A binder for this site had to satisfy two kinds of chemistry: the backbone hydrogen bonds of an exposed strand, and the largely nonpolar side chains of the helices beside it. The target was a FAS1-like dehydratase domain-containing protein from Gordonia.

Target sequence: MDSLVEGLSYAIDDVVVDPEHVAEFSAILGAPDDVVPPSYFNVVLMGVVREFVMSGAVPHHGVVHTAEAATYKRTLRLGEVVSTTLEVTTVRRRAGAVQVVTTTTVSAPDEPEIAVVTTTIAFEEEGAAADE

Starting minibinder, 81 residues: DDDDDDDDDEKVDALVFFFLVDDGDFLYKLTPVSMYVNEVRVIEAELENEDTGHRYRVRATIHAESPNTLSSKFTISKISN

Predicted starting complex, target first:
Amino acid sequence: MDSLVEGLSYAIDDVVVDPEHVAEFSAILGAPDDVVPPSYFNVVLMGVVREFVMSGAVPHHGVVHTAEAATYKRTLRLGEVVSTTLEVTTVRRRAGAVQVVTTTTVSAPDEPEIAVVTTTIAFEEEGAAADE
Amino acid sequence: DDDDDDDDDEKVDALVFFFLVDDGDFLYKLTPVSMYVNEVRVIEAELENEDTGHRYRVRATIHAESPNTLSSKFTISKISN
């Protein structure tokens, strides 16, 4: 069980930009199916976000996604293989309420930071606040 | 002799990702949205926990600040059983 502290991190390597999956979104958007939508980073980061929130560092009930912000240096390419690293950058506790901000970095070989995505979650700690 | 100026609306294709953890399950949705740069969109969606029957309404406020910068805020509420 991981302790929820600033600097806690998770990583998933070998995340593939799947051409068939891209084409599904391109069809809905009315876009060319050979161009990866810039926001496809949200798809590739899902795994590491799920790993974090299901890790035992946060409760497995009542965790809600409240905000997201993303900046990209370039778009992803079809068939590209990337790595994702999520780091807990802020933990704020007030009266049993907890807000967590994470920063997820997407990287490729020789490109350490092609996108940065911050994710904000919130949850209530059950029972008594720590009295100590 | 000035350029006949339509402000060309620049579009961005967004994949809006939101999630919650409910009763041991990771619930999520990816919603594709085409929007203009500097536009603010409000969308609504529903999530269901198929194991429990719990249902949630998500309201997302999305701002495409530039072609490569996107931000979102989410409000999630449980739908009464």

All structures and binding changes were computed, not measured in the lab. In the starting model, binder strands 1 and 5 paired with the target backbone between Gly62 and Tyr72, while side chains from strands 1 and 2 faced the helices. Each variant was built on the running best, initially this design.

The D13V+F17H+S72W variant was predicted to bind far less strongly than the running best. Binder His17 hydrogen-bonded to target Asn42 and Glu68 but lost phenylalanine's contact with Leu45. Binder Val13 and Trp72 both added packing, so extra contacts alone did not make a better interface.

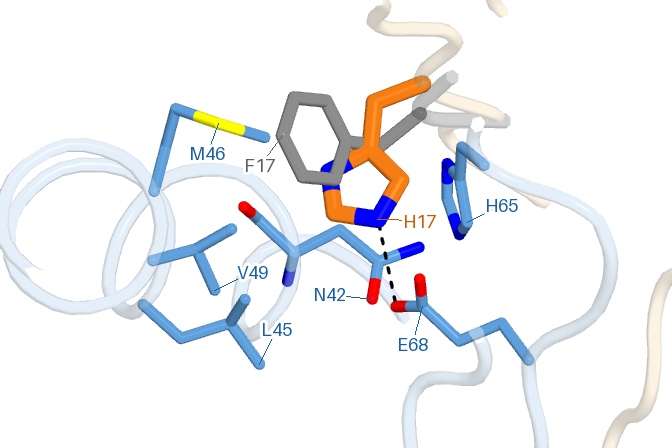
Binder F17H, with the old side chain gray, the new one orange, and target residues including Asn42, Leu45 and Glu68 blue. Here and below, any dashes link polar atoms that lie close in one sampled model; a bond that most other predictions lack is treated as absent in the text.

With F17V+N68D included, the binder was expected to underperform the running best. The smaller Val17 no longer reached target Leu45, while binder Asp68 kept its backbone pairing with target Tyr72 but lost the side-chain hydrogen bond. Either loss could have mattered.

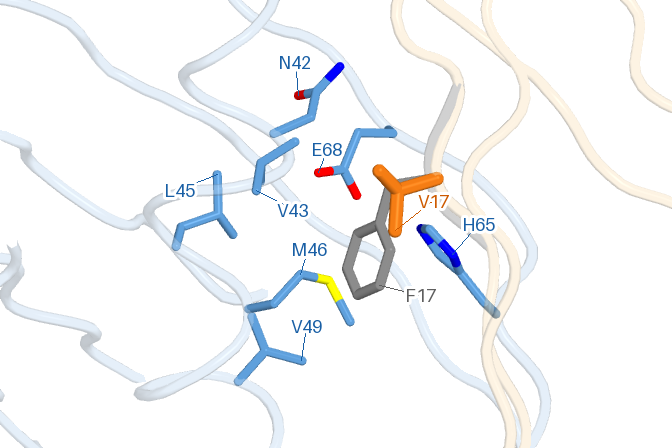
Binder F17V beside target Asn42, Leu45 and Met46.

The F19S+D23L+G24H variant showed greatly reduced predicted binding, and could not be placed reliably. Binder Phe19 had lain against target Val49, Val53, His65, Thr119 and Ile121, a mostly nonpolar patch that serine would fill poorly. The loop replacements may also have disturbed backbone pairing with target His60.

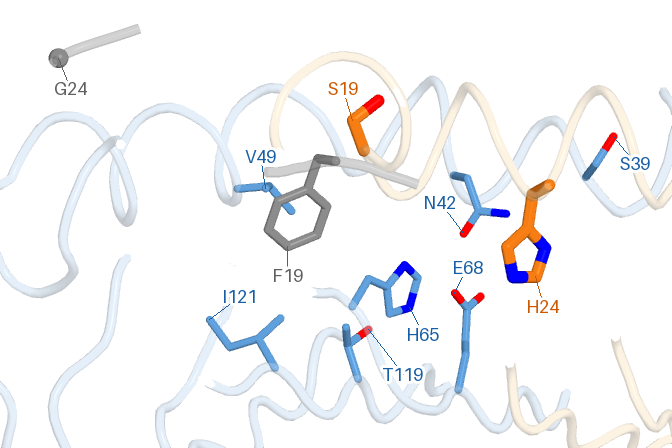
Binder F19S and G24H, with target Val49, His65, Thr119 and Ile121.

The D13Y+F17A+V21L variant bound less strongly than the running best in the prediction. Binder Ala17 only grazed the target, Tyr13 lost the backbone hydrogen bond to target Ser39, and binder Leu21 lost contact with target Met54. No single cause could be separated out.

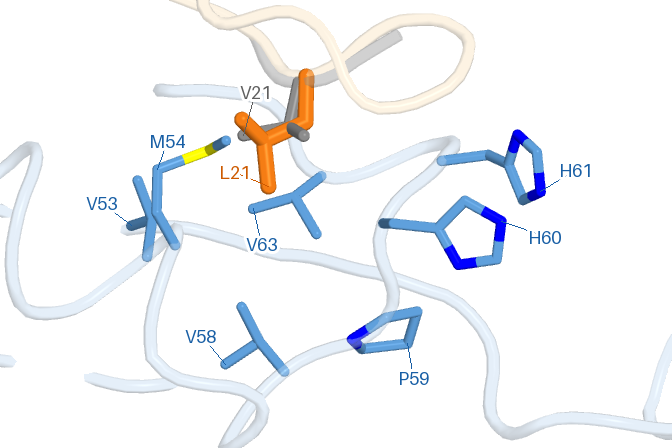
Binder V21L near target Val53, Met54, His60 and Val63.

With L30Y+F74K, the binder was predicted to fall far below the running best, and its placement was uncertain. Binder Leu30 had touched target Phe25, Val43 and Met46, and binder Phe74 had covered the target strand from His65 to Glu68. Burying a hydroxyl or a charge at these sites was plausibly costly.

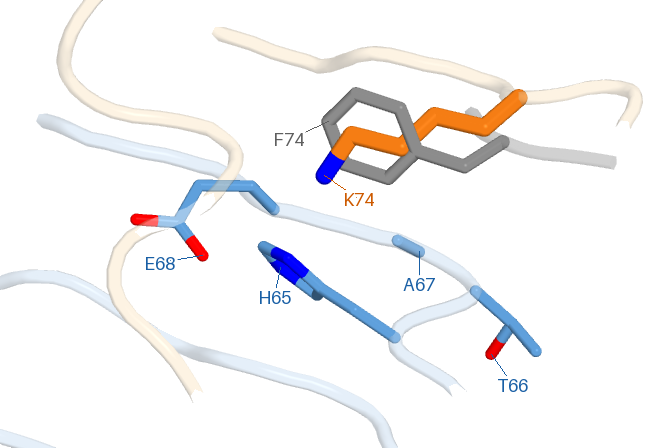
Binder F74K, laid onto the earlier pose, beside target His65 to Glu68.

The L15Q+D25Q+Y28K variant showed reduced binding in the model. Binder Leu15 had nestled against target Phe25, Ser39 and Tyr40, whereas polar Gln15 made only glancing contact. That seemed the likeliest cause, since binder residue 25 had been peripheral and Lys28 still met target Met46.

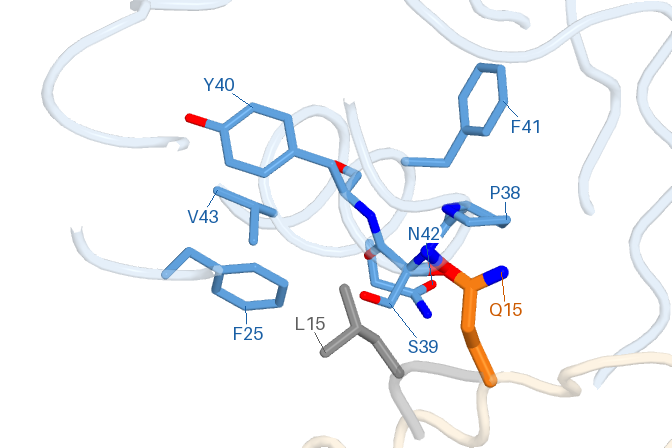
Binder L15Q near target Phe25, Ser39, Tyr40 and Asn42.

The V21Y+L30V variant was predicted to bind about as strongly as the running best. Binder Tyr21 kept valine's contacts and added target Pro59, while binder Val30 gave up target Met46. Both replacements appeared tolerable, but neither was kept.

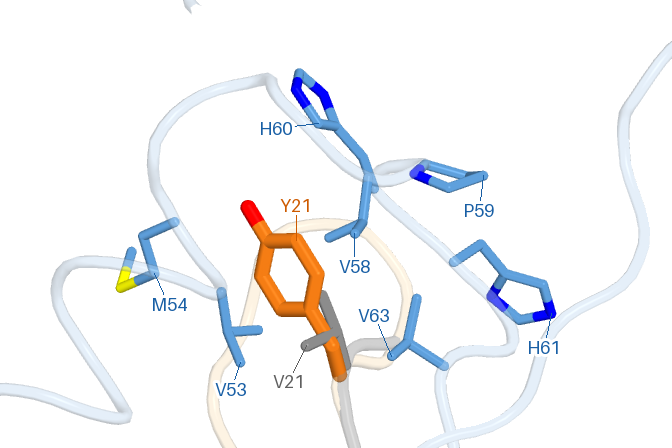
Binder V21Y among target Val53, Met54, Pro59 and His60.

With D13P+F74I, the binder was expected to track the running best closely. Binder Pro13, lacking an amide hydrogen, lost the bond to target Ser39 but reached target Pro37 and Pro38. Binder Ile74 preserved phenylalanine's strand contacts except for target Glu68. The starting design stayed in place.

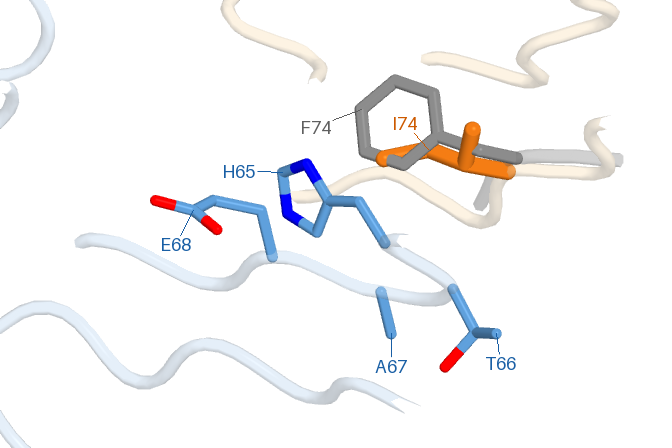
Binder F74I over target His65 to Glu68.

The L15M+N68L+T69S variant showed improved predicted binding and became the running best. Flexible binder Met15 retained target Phe25 and exchanged packing against Ser39 and Tyr40 for the aliphatic Ile28 and Leu29. Binder Leu68 kept its backbone pairing and now rested on target Pro38 and Tyr72, while binder Ser69 remained marginal. Better nonpolar packing at either site, or both, probably explained the gain.

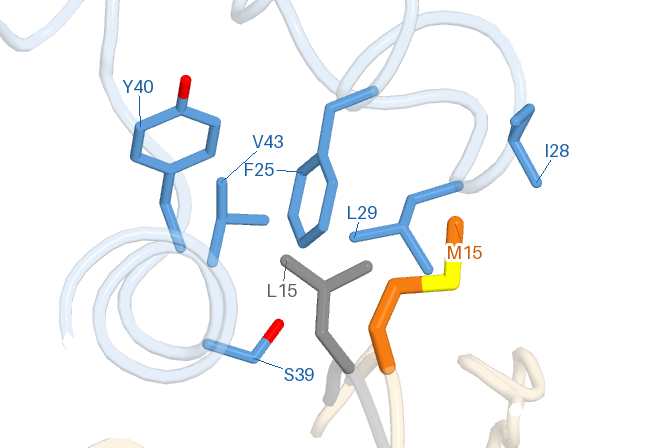
Binder L15M beside target Phe25, Ile28 and Leu29.

The F17P+L70Y+S71E variant was computed to bind about as strongly as the new running best, and was not retained. Binder Pro17 gave up target Leu45 and Met46, while binder Tyr70 added packing and hydrogen-bonded to target Asn42 and Glu68. Binder Glu71 still touched target Ala69. Gains and losses may have cancelled.

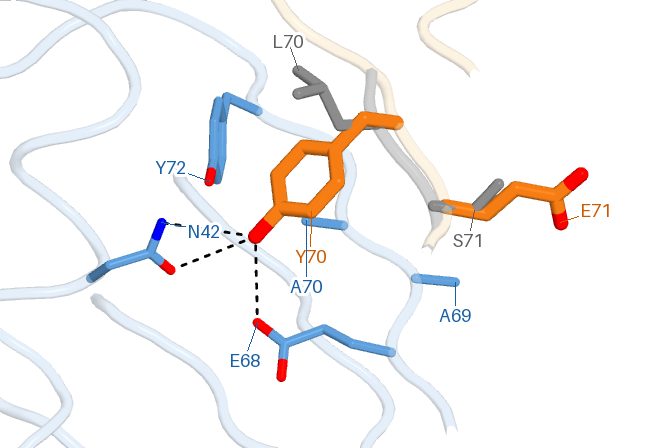
Binder L70Y and S71E, with target Asn42, Glu68, Ala69 and Tyr72.

With F19V+L20F included, the binder was predicted to underperform the running best by a wide margin. Binder Val19 kept its backbone bonds to target His65 but lost all of phenylalanine's packing, while binder Phe20 spread over target Gly62 to Val64. This suggested that strand contacts could not make up for vacating the patch around target Val49 and Ile121.

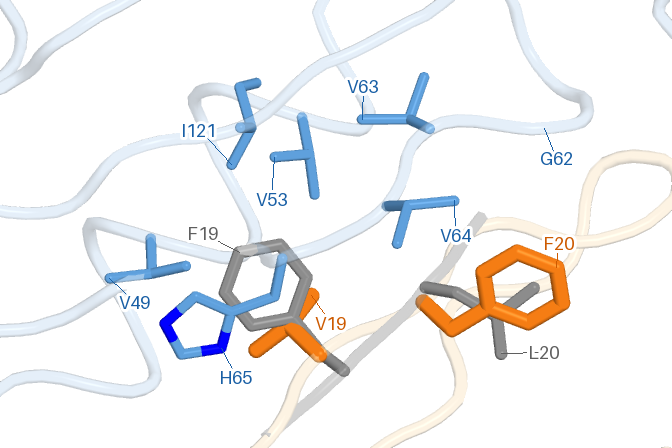
Binder F19V and L20F, with target Val49, Val64, His65 and Ile121.

The M15L+V16H variant showed sharply reduced binding in the prediction. Binder Leu15 kept target Phe25 but lost Ile28 and Leu29, and binder His16, like valine, only brushed target Asn42. Because leucine had served in the starting design, these contacts did not fully explain so large a drop.

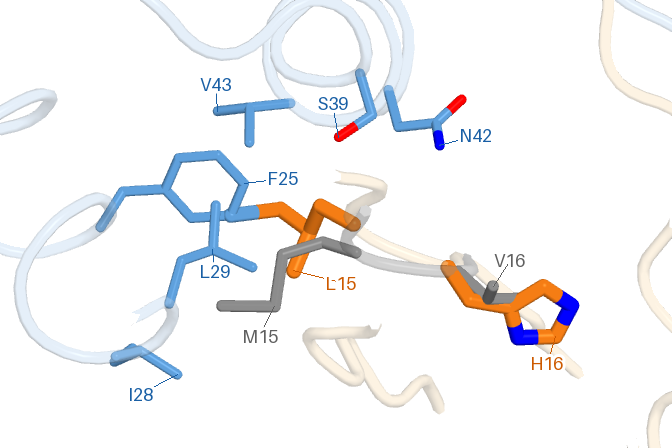
Binder M15L and V16H near target Phe25, Ile28, Leu29 and Asn42.

The F19N+L68T+F74T variant was predicted to bind far less strongly than the running best. Binder Asn19 and Thr74 scarcely reached the target and lost their backbone pairing, and Thr68 lost target Pro38. Nonpolar packing had perhaps helped hold the strands together.

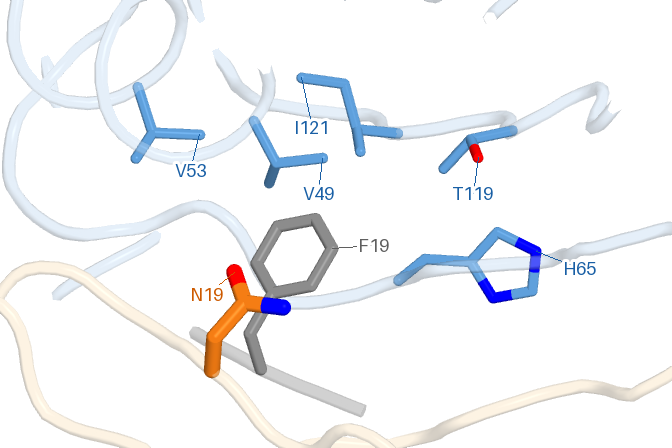
Binder F19N near target Val49, His65, Thr119 and Ile121.

With F17P+F74I, the binder was expected to outbind the running best, and both replacements were carried forward. Binder Pro17 traded packing against target Leu45 and Met46 for a backbone hydrogen bond to target His65, while binder Ile74 kept phenylalanine's contacts. Elsewhere, binder Phe26 reached target Val49, and binder Tyr28 hydrogen-bonded to the backbone of target Asn42. Each replacement had earlier appeared in a neutral variant, so the benefit seemed to depend on context.

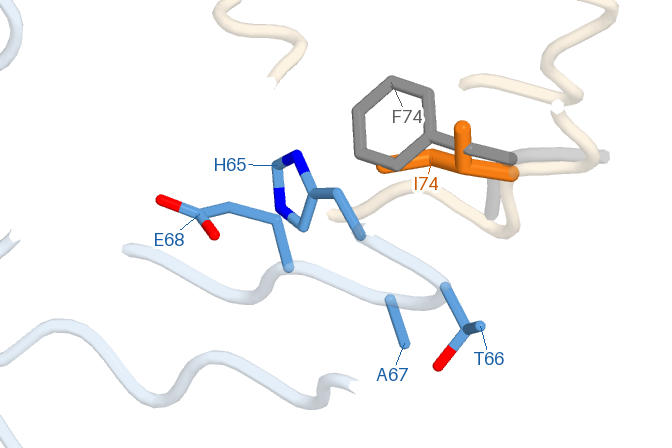
Binder F74I alongside target His65, Thr66 and Ala67.

The S72K+I74S variant showed much reduced predicted binding, with no dependable placement. Both binder positions had paired with the target strand, at Glu68 and Thr66 respectively. Removing isoleucine's nonpolar cover was a plausible cause, although lysine may have contributed.

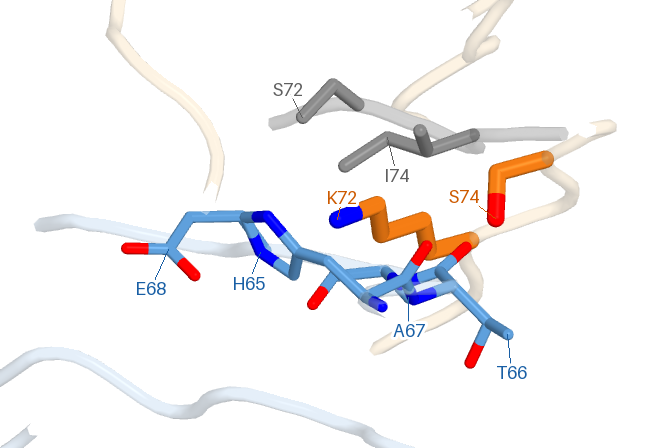
Binder I74S and S72K, laid onto the earlier pose, with target His65 to Glu68.

The A14H+V21N+D23L variant was computed to bind far less strongly than the running best, and gave no trustworthy complex. Binder Ala14 had been peripheral, but Val21 had sat among target Val53, Met54, His60 and Val63, probably a poor setting for asparagine. Binder Asp23 had made a backbone hydrogen bond to target His61, and leucine may have altered that loop.

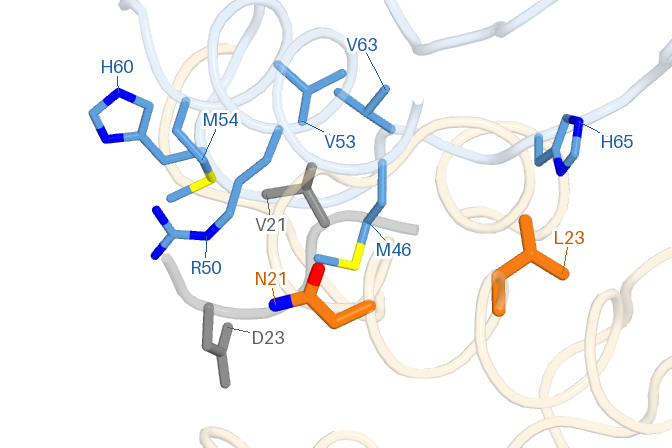
Binder V21N and D23L, laid onto the earlier pose, near target Val53, Met54, His60 and Val63.

With D13E+P17A+F18R, the binder was predicted to trail the running best badly, and its position was unresolved. Binder Asp13 had touched target Leu29, and binder Phe18 had only skimmed target His65, so their contacts explained little. Losing proline's backbone constraint or adding arginine might have unsettled strand 1.

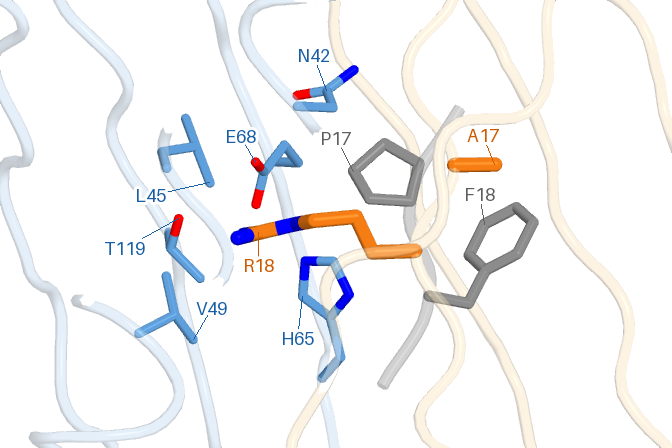
Binder P17A and F18R, laid onto the earlier pose, with target Asn42, Leu45 and His65.

The best design overall carried L15M+F17P+N68L+T69S+F74I. It was predicted to bind better than the start, with a confidently modelled interface.

Final sequence: DDDDDDDDDEKVDAMVPFFLVDDGDFLYKLTPVSMYVNEVRVIEAELENEDTGHRYRVRATIHAESPLSLSSKITISKISN

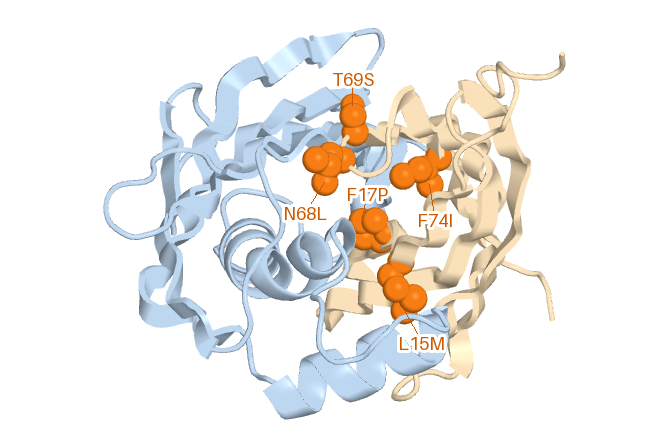
The final complex, with the target pale blue, the binder pale orange, and side chains differing from the start as orange spheres.

The predictions favored backbone pairing along the target's exposed strand, supported by nonpolar side chains, although replacements always came in groups and individual roles remained inferences. At binder position 19 they favored phenylalanine, facing target Val49 and Ile121, and at binder position 74 isoleucine or phenylalanine, covering target His65 to Ala67. Binder position 21 accepted valine or tyrosine. The preferred combination also placed binder Met15 against target Phe25, Ile28 and Leu29, and binder Leu68 against target Pro38 and Tyr72. Binder position 17 suited phenylalanine or, alongside Ile74, proline, so size alone was no guide there.

The predictions disfavored variants with smaller side chains at binder position 19, small polar or charged ones at 74, amides at 15 or 21, leucine at 23, or histidine, valine or alanine at 17. Added contacts elsewhere did not rescue variants that gave up the nonpolar packing at binder position 15 or 19.